# Designing a minibinder against an actinomycete carrier domain

The target is a carrier domain-containing protein from Actinomycetes.

Target sequence: MVSGNDPVPAGGRARMPRTEVERRIAAVWTDVLGVARIGLDDGFFALGGNSLQAVRVAARLAAQGLPATAGHLFNAPTVAELATELTASPEPDIPRLPRIPRTRP

Starting binder sequence: SKEELIRAVVDAMYDYLRQQGFPEESAKKIVKAMEEKLEEKIAKAEGERSVYEALDKFFDIFEKIVKKLKKRQ

Predicted complex (target, then binder):
Amino acid sequence: MVSGNDPVPAGGRARMPRTEVERRIAAVWTDVLGVARIGLDDGFFALGGNSLQAVRVAARLAAQGLPATAGHLFNAPTVAELATELTASPEPDIPRLPRIPRTRP
Amino acid sequence: SKEELIRAVVDAMYDYLRQQGFPEESAKKIVKAMEEKLEEKIAKAEGERSVYEALDKFFDIFEKIVKKLKKRQ
């Protein structure tokens, strides 16, 4: 049983990572950026991240089985947004091109 | 995939060099040379953890090279 902390660093109620994916993202960002206590709505670039660090983050997450790319960070720059992208479909449904149906009426 | 990772690294290296003040042609030449080295290191890595470790070391080397090249400007 883990006793929870209640870190509320940003004066208001910061949304903190809760899911495993969110926690992994936050941990990787902490390691790469050297920033503690990353909340769900913190932006990677707002925290001082640059494009080289974005690739380092994406590579570390990919090594853990989270298929991140640097493009994800540019388009989904918060922990919450990135977690949503990475959990939505790690193998997305291959877009089915409309095929001629096999109906022969 | 390793190819998608390499492309992302190549793009990030270019952006980083431009932020450091390198002209476009110089940045392209440096990135092309580093891409070949990156591809060799990634190809030799066995397993995802080894790829990550090789990449992290590669980034450290790349940043050091960039700092040395900036001193020559």

All structures and binding effects described here are computed estimates that only experiments could confirm.

## Asp11→Met + Lys28→Arg + Asp56→Glu

The starting binder, which serves as the first baseline, has no reliably modelled position on the target, so its residues have no known partners. This variant makes one substitution in each of its three helices. Predicted binding is essentially unchanged, and the placement remains uncertain.

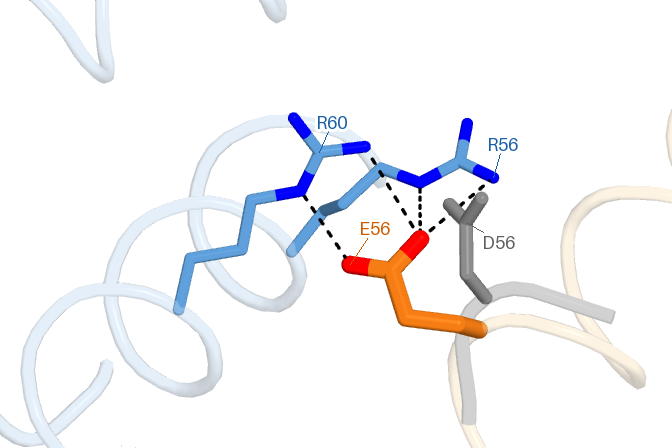
Binder Asp56→Glu with target Arg56 and Arg60, showing the old side chain in gray, the new one in orange and target residues in blue. Each close-up shows one of several predicted models, with close polar atoms joined by dashes; some don't hold up in repeat predictions, and the text doesn't count them.

## Glu4→Arg

This substitution reverses a charge early in the binder's first helix, at a residue with no assignable contact. It makes no appreciable difference to predicted binding. The binder still lacks a defined site, and Glu4 stays.

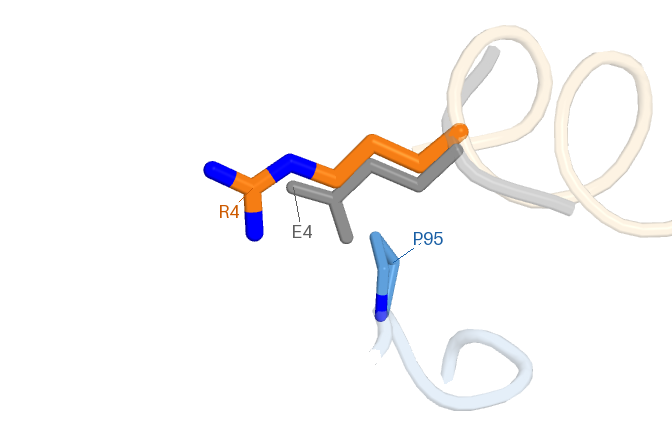
Binder Glu4→Arg with target Pro95, the old binder superimposed on the new pose.

## Leu5→Met + Tyr16→Phe + Asp56→Ser

Here the binder exchanges a branched side chain for a flexible one and loses a hydroxyl and a negative charge, all at positions without known partners. The variant is a poorer predicted binder. Neither design docks reliably, so contacts offer no explanation.

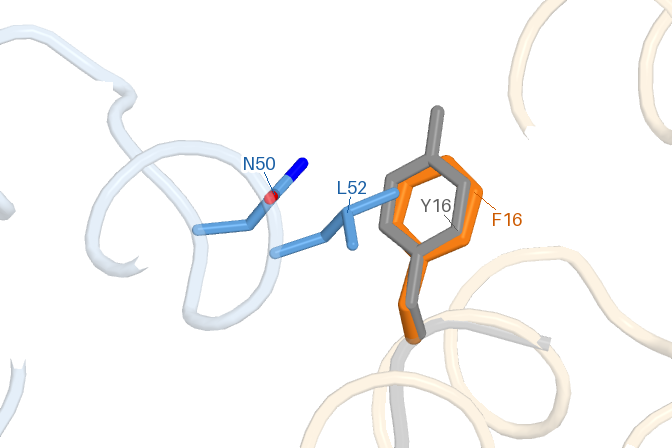
Binder Tyr16→Phe with target Asn50 and Leu52, the old binder superimposed on the new pose.

## Ala12→Val + Asp15→Ser + Phe59→Asp

Two substitutions fall in the binder's first helix, and another replaces an aromatic ring with an acid in the third. None of the old residues has an established contact. Predicted binding is weaker, again without a dependable pose. Losing a large hydrophobic side chain could be costly, but the three effects cannot be separated.

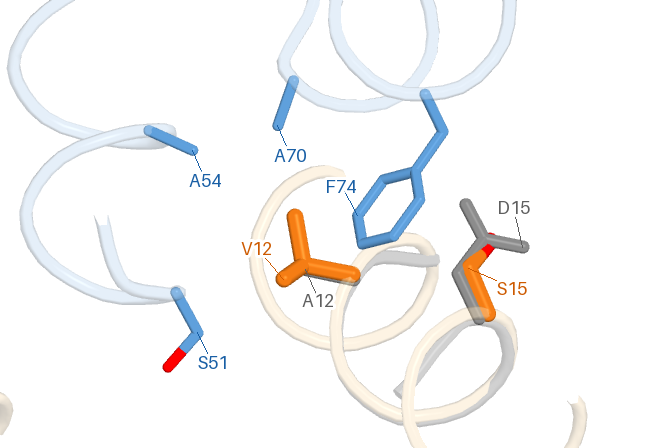
Binder Ala12→Val and Asp15→Ser with target Ser51, Ala54, Ala70 and Phe74, the old binder superimposed on the new pose.

## Val9→Ala + Glu48→Trp + Leu55→Val

With the baseline still unplaced, this variant shrinks two aliphatic residues and adds a large ring to the binder's third helix. Predicted binding stays about level. Contacts do emerge: binder Trp48 rests against target Ala63, binder Val55 meets target Ala59, and binder Ala9 grazes target Val55. They bring no net gain, and the substitutions are not kept.

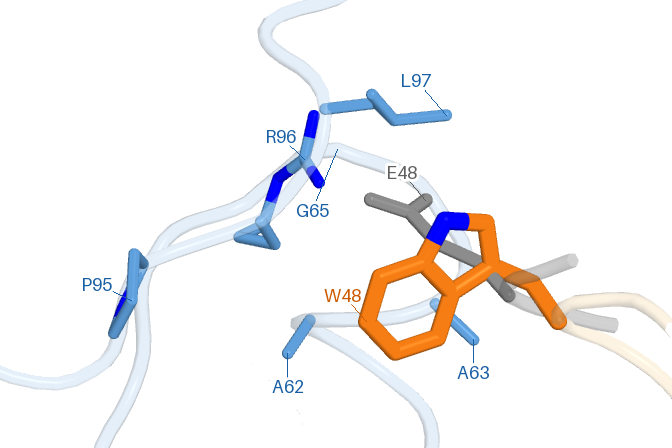
Binder Glu48→Trp with target Ala62, Ala63, Gly65, Pro95, Arg96 and Leu97.

## Leu5→Arg + Met13→Arg + Phe62→Tyr

Three hydrophobic binder residues, none with a defined partner, become charged or more polar. The result is a poorer predicted binder that still has no clear site. The arginines might disturb packing between the binder's own helices, although no substitution is tested alone.

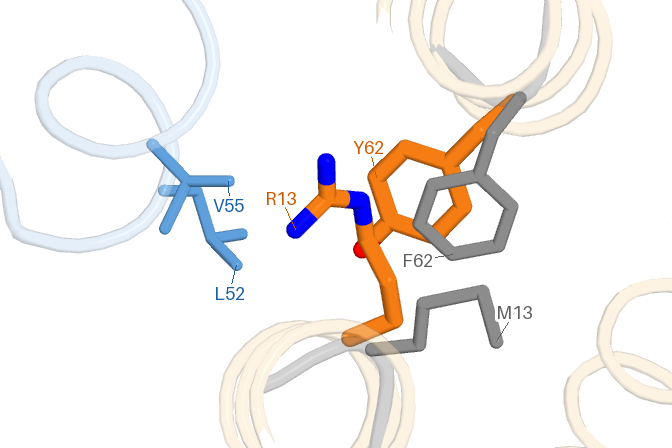
Binder Met13→Arg and Phe62→Tyr with target Leu52 and Val55, the old binder superimposed on the new pose.

## Tyr52→Leu + Asp56→Glu + Phe59→Leu

These positions line one face of the binder's third helix and so far have no assignable contacts. Two aromatics become leucines, and the acid between them gains a methylene. Predicted binding is much stronger, and this variant becomes the baseline.

The binder now has a defined pose. Its Leu52 lies against target Ala59 and Arg60, its Leu59 lies against target Arg56, and its Glu56 forms salt bridges with both arginines. Arginine offers a hydrocarbon stalk as well as a charged tip, so an acid flanked by leucines plausibly complements both parts. The credit belongs to the set, since Asp56→Glu brought no gain in its earlier combination.

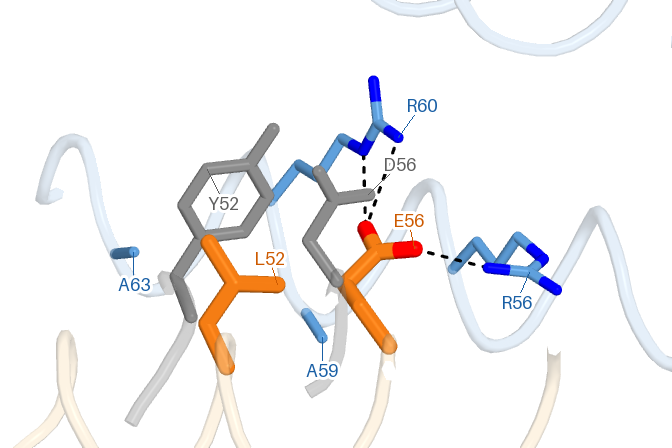
Binder Tyr52→Leu and Asp56→Glu with target Arg56, Ala59, Arg60 and Ala63.

## Asp11→Met

In the new baseline, Asp11 of the binder's first helix makes no lasting contact with the target. Replacing it with methionine leaves predicted binding much as it was. Met11 finds no consistent partner either, so its hydrophobic surface probably goes unused. Asp11 is retained.

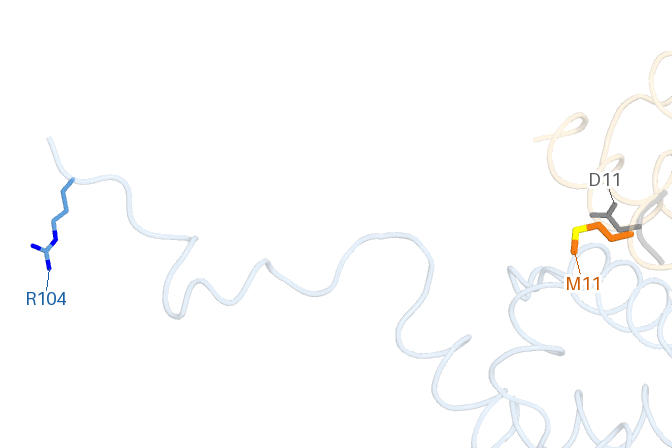
Binder Asp11→Met with target Arg104.

## Leu55→Tyr

Binder Leu55, in the third helix, sits against target Val55 and is replaced here by tyrosine. Predicted binding is far weaker, and the defined pose is lost. The likely cause is a rigid, hydroxyl-bearing ring crowding a space suited to an aliphatic group. The smaller valine was tolerated here earlier, though alongside other substitutions and on a different baseline. Leu55 stays.

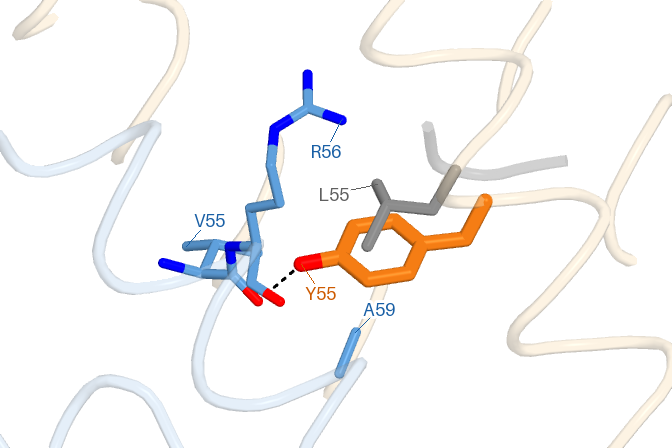
Binder Leu55→Tyr with target Val55, Arg56 and Ala59.

## Asp15→Asn + Glu56→Asp + Leu59→Glu

In the baseline, binder Asp15 brushes target Ser51, binder Glu56 pairs with target Arg56 and Arg60, and binder Leu59 covers part of target Arg56. Changing all three gives a far poorer predicted binder with no reliable placement.

Aspartate may be too short to maintain the salt bridges, and glutamate at binder position 59 gives up hydrophobic packing. Both variants with an acid at 59 have weaker predicted binding, though neither isolates it. Adding negative charge near the target's arginines does not appear sufficient.

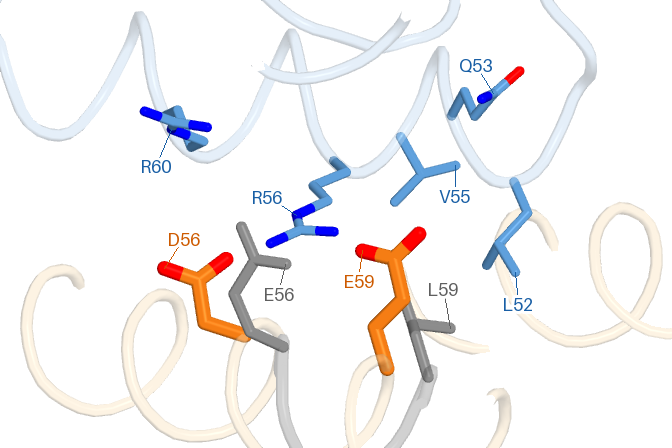
Binder Leu59→Glu and Glu56→Asp with target Leu52, Gln53, Val55, Arg56 and Arg60.

## Lys28→Arg

Lys28 belongs to the binder's second helix and has no persistent target partner. With arginine in its place, predicted binding holds steady. The charge is conserved and no regular contact forms, which probably explains the indifference. The baseline keeps Lys28.

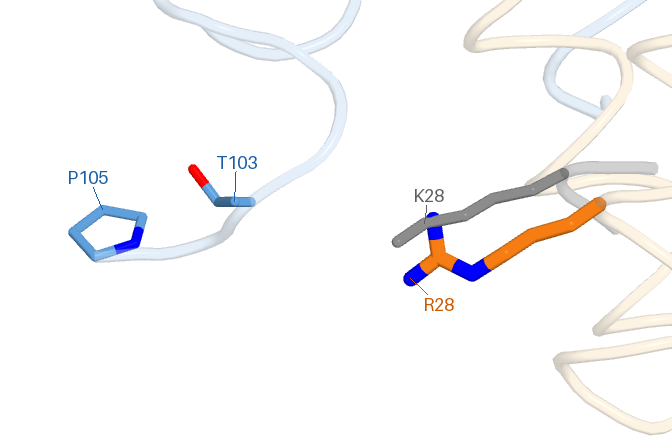
Binder Lys28→Arg with target Thr103 and Pro105.

## Ala8→Glu

Ala8, in the binder's first helix, makes only glancing contact with target Val55 and Ala70. Glutamate here yields a better predicted binder and is carried forward.

Binder Glu8 lies against target Ala70 and hydrogen-bonds to its backbone. That residue begins a short helix, where backbone NH groups typically lack partners and welcome a carboxylate. The gain probably comes from reaching this site, which alanine's methyl group cannot satisfy.

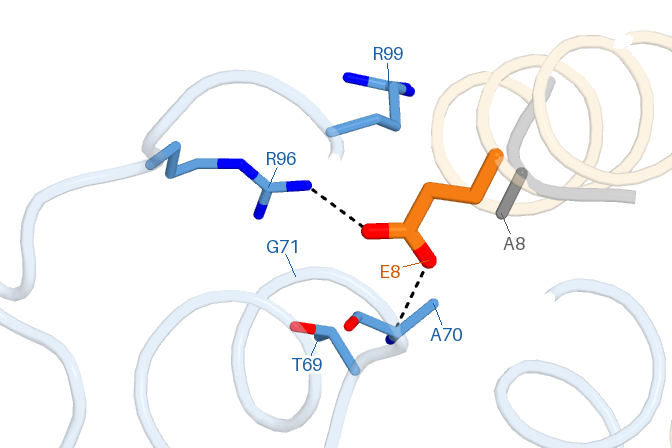
Binder Ala8→Glu with target Thr69, Ala70, Gly71, Arg96 and Arg99.

## Asp11→Met with Glu8 present

Binder Asp11 sits one turn from the new Glu8 and still has no regular target contact. Methionine produces no notable shift in predicted binding. It too fails to engage the target consistently, and it is not adopted.

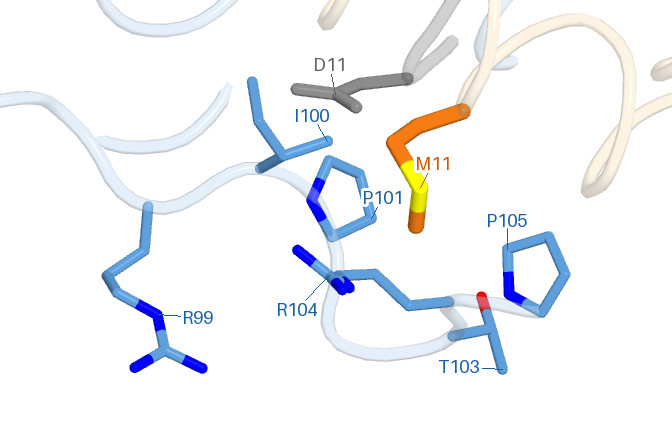
Binder Asp11→Met with target Arg99, Ile100, Pro101, Thr103, Arg104 and Pro105.

## Arg49→Leu

Arg49, near the start of the binder's third helix, lightly touches target Ala63. The leucine variant is an equivalent predicted binder. The shorter side chain loses that touch, suggesting that it contributes little. The baseline is unchanged.

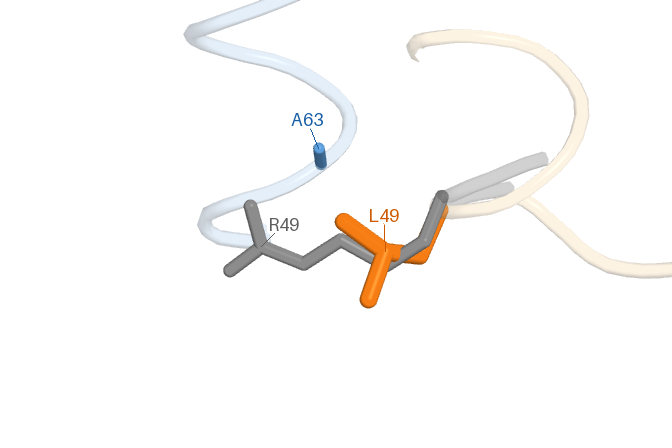
Binder Arg49→Leu with target Ala63.

## Glu4→Arg with Glu8 present

Binder Glu4 makes no sustained contact with the target in the current pose. Reversing its charge now makes predicted binding stronger, and Arg4 joins the baseline.

The arginine lies against target Thr69, the loop residue just before Ala70, extending the patch held by binder Glu8. It may also relieve repulsion between two binder glutamates one turn apart. The same substitution was neutral in the starting binder, so its value probably depends on an established pose, on Glu8, or on both.

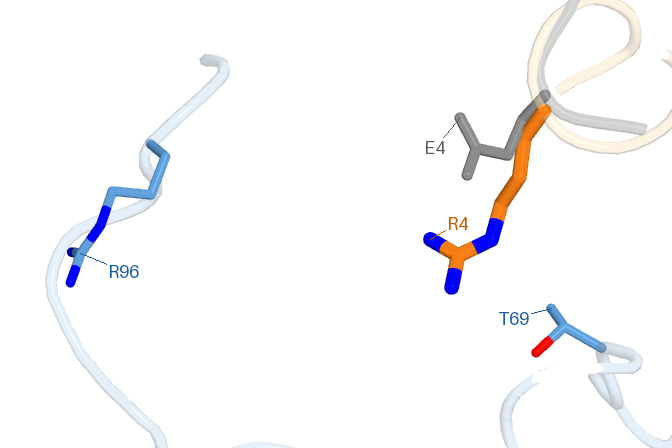
Binder Glu4→Arg with target Thr69 and Arg96.

## Asp11→Met with Arg4 and Glu8 present

Binder Asp11 remains without a stable partner on the target. Predicted binding is again about the same with methionine, which makes no lasting contact. The position seems to lie outside the working interface, and Asp11 stays.

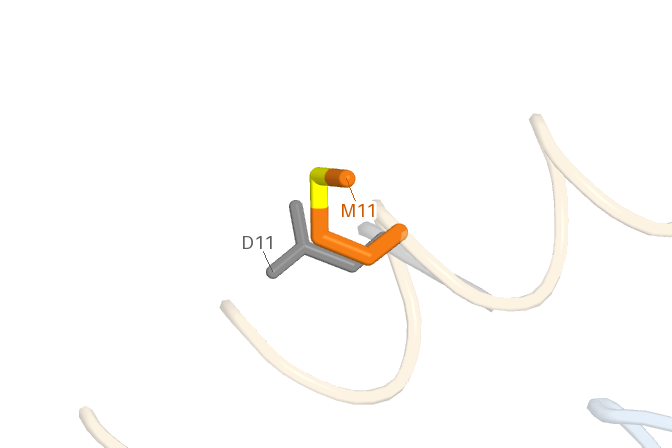
Binder Asp11→Met, with no target residue near enough to draw.

## Arg49→Leu with Arg4 and Glu8 present

Binder Arg49 still just reaches target Ala63. Exchanging it for leucine has little effect on predicted binding. As before, the marginal contact disappears at no evident cost, and the substitution is not retained.

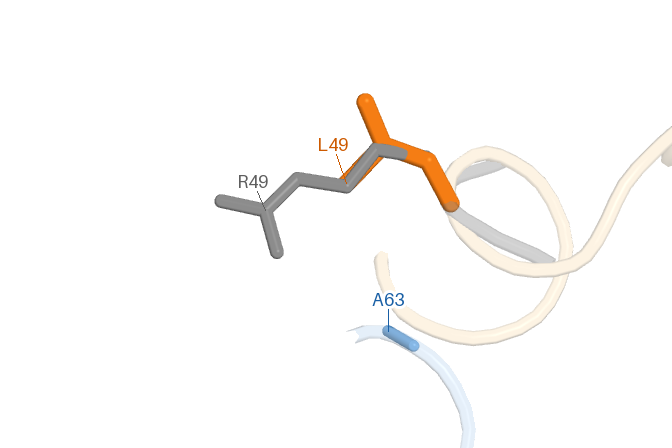
Binder Arg49→Leu with target Ala63.

## Glu40→Arg

This charge reversal falls in the binder's second helix, where Glu40 does not regularly meet the target. Predicted binding is comparable to the baseline's. Arg40 gains no partner, and a hydrogen bond that appears elsewhere, between binder Asp15 and target Ser51, brings no overall benefit. Glu40 stays.

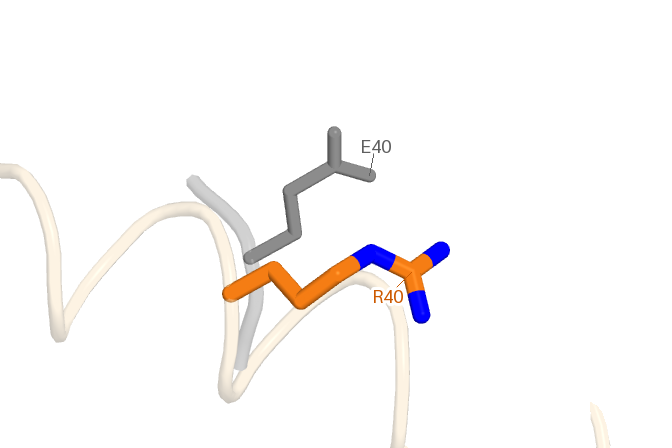
Binder Glu40→Arg, with no target residue near enough to draw.

## The best design and what the target favors

The best design carries Glu4→Arg + Ala8→Glu + Tyr52→Leu + Asp56→Glu + Phe59→Leu. It is a far better predicted binder than the starting sequence, and its interface is modelled with confidence.

Final binder sequence: SKERLIREVVDAMYDYLRQQGFPEESAKKIVKAMEEKLEEKIAKAEGERSVLEALEKFLDIFEKIVKKLKKRQ

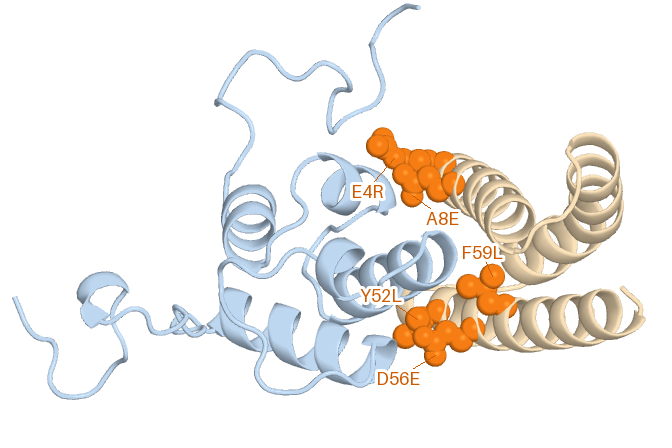
The final complex, with the target in pale blue, the binder in pale orange and side chains that differ from the start as orange spheres.

The predictions favor a third binder helix that combines aliphatic and acidic side chains. Leucines at binder positions 52, 55 and 59 cover the target helix at Val55, Arg56, Ala59, Arg60 and Ala63. In the final model, binder Glu56 pairs with target Arg60, while binder Asp60 and Glu63 pair with target Arg56. Binder Tyr16, Phe62, Glu63 and Ala12 surround target Leu52, with Tyr16 also meeting target Asn50 and Ala12 meeting target Ser51. These last contacts are not tested individually.

In the first helix, the predictions favor glutamate at binder position 8, which hydrogen-bonds to the backbone of target Ala70 and Gly71, and arginine at position 4 against target Thr69. Substitutions at binder positions 11, 28, 40 and 49 offer no predicted gain.

The clearest thing to avoid is tyrosine at binder position 55. An acid at 59 and a shorter side chain at 56 are also suspect, though that evidence comes from combined substitutions. Overall, the predictions favor compact hydrophobic side chains against the target helix, with acids long enough to reach its arginines and exposed backbone.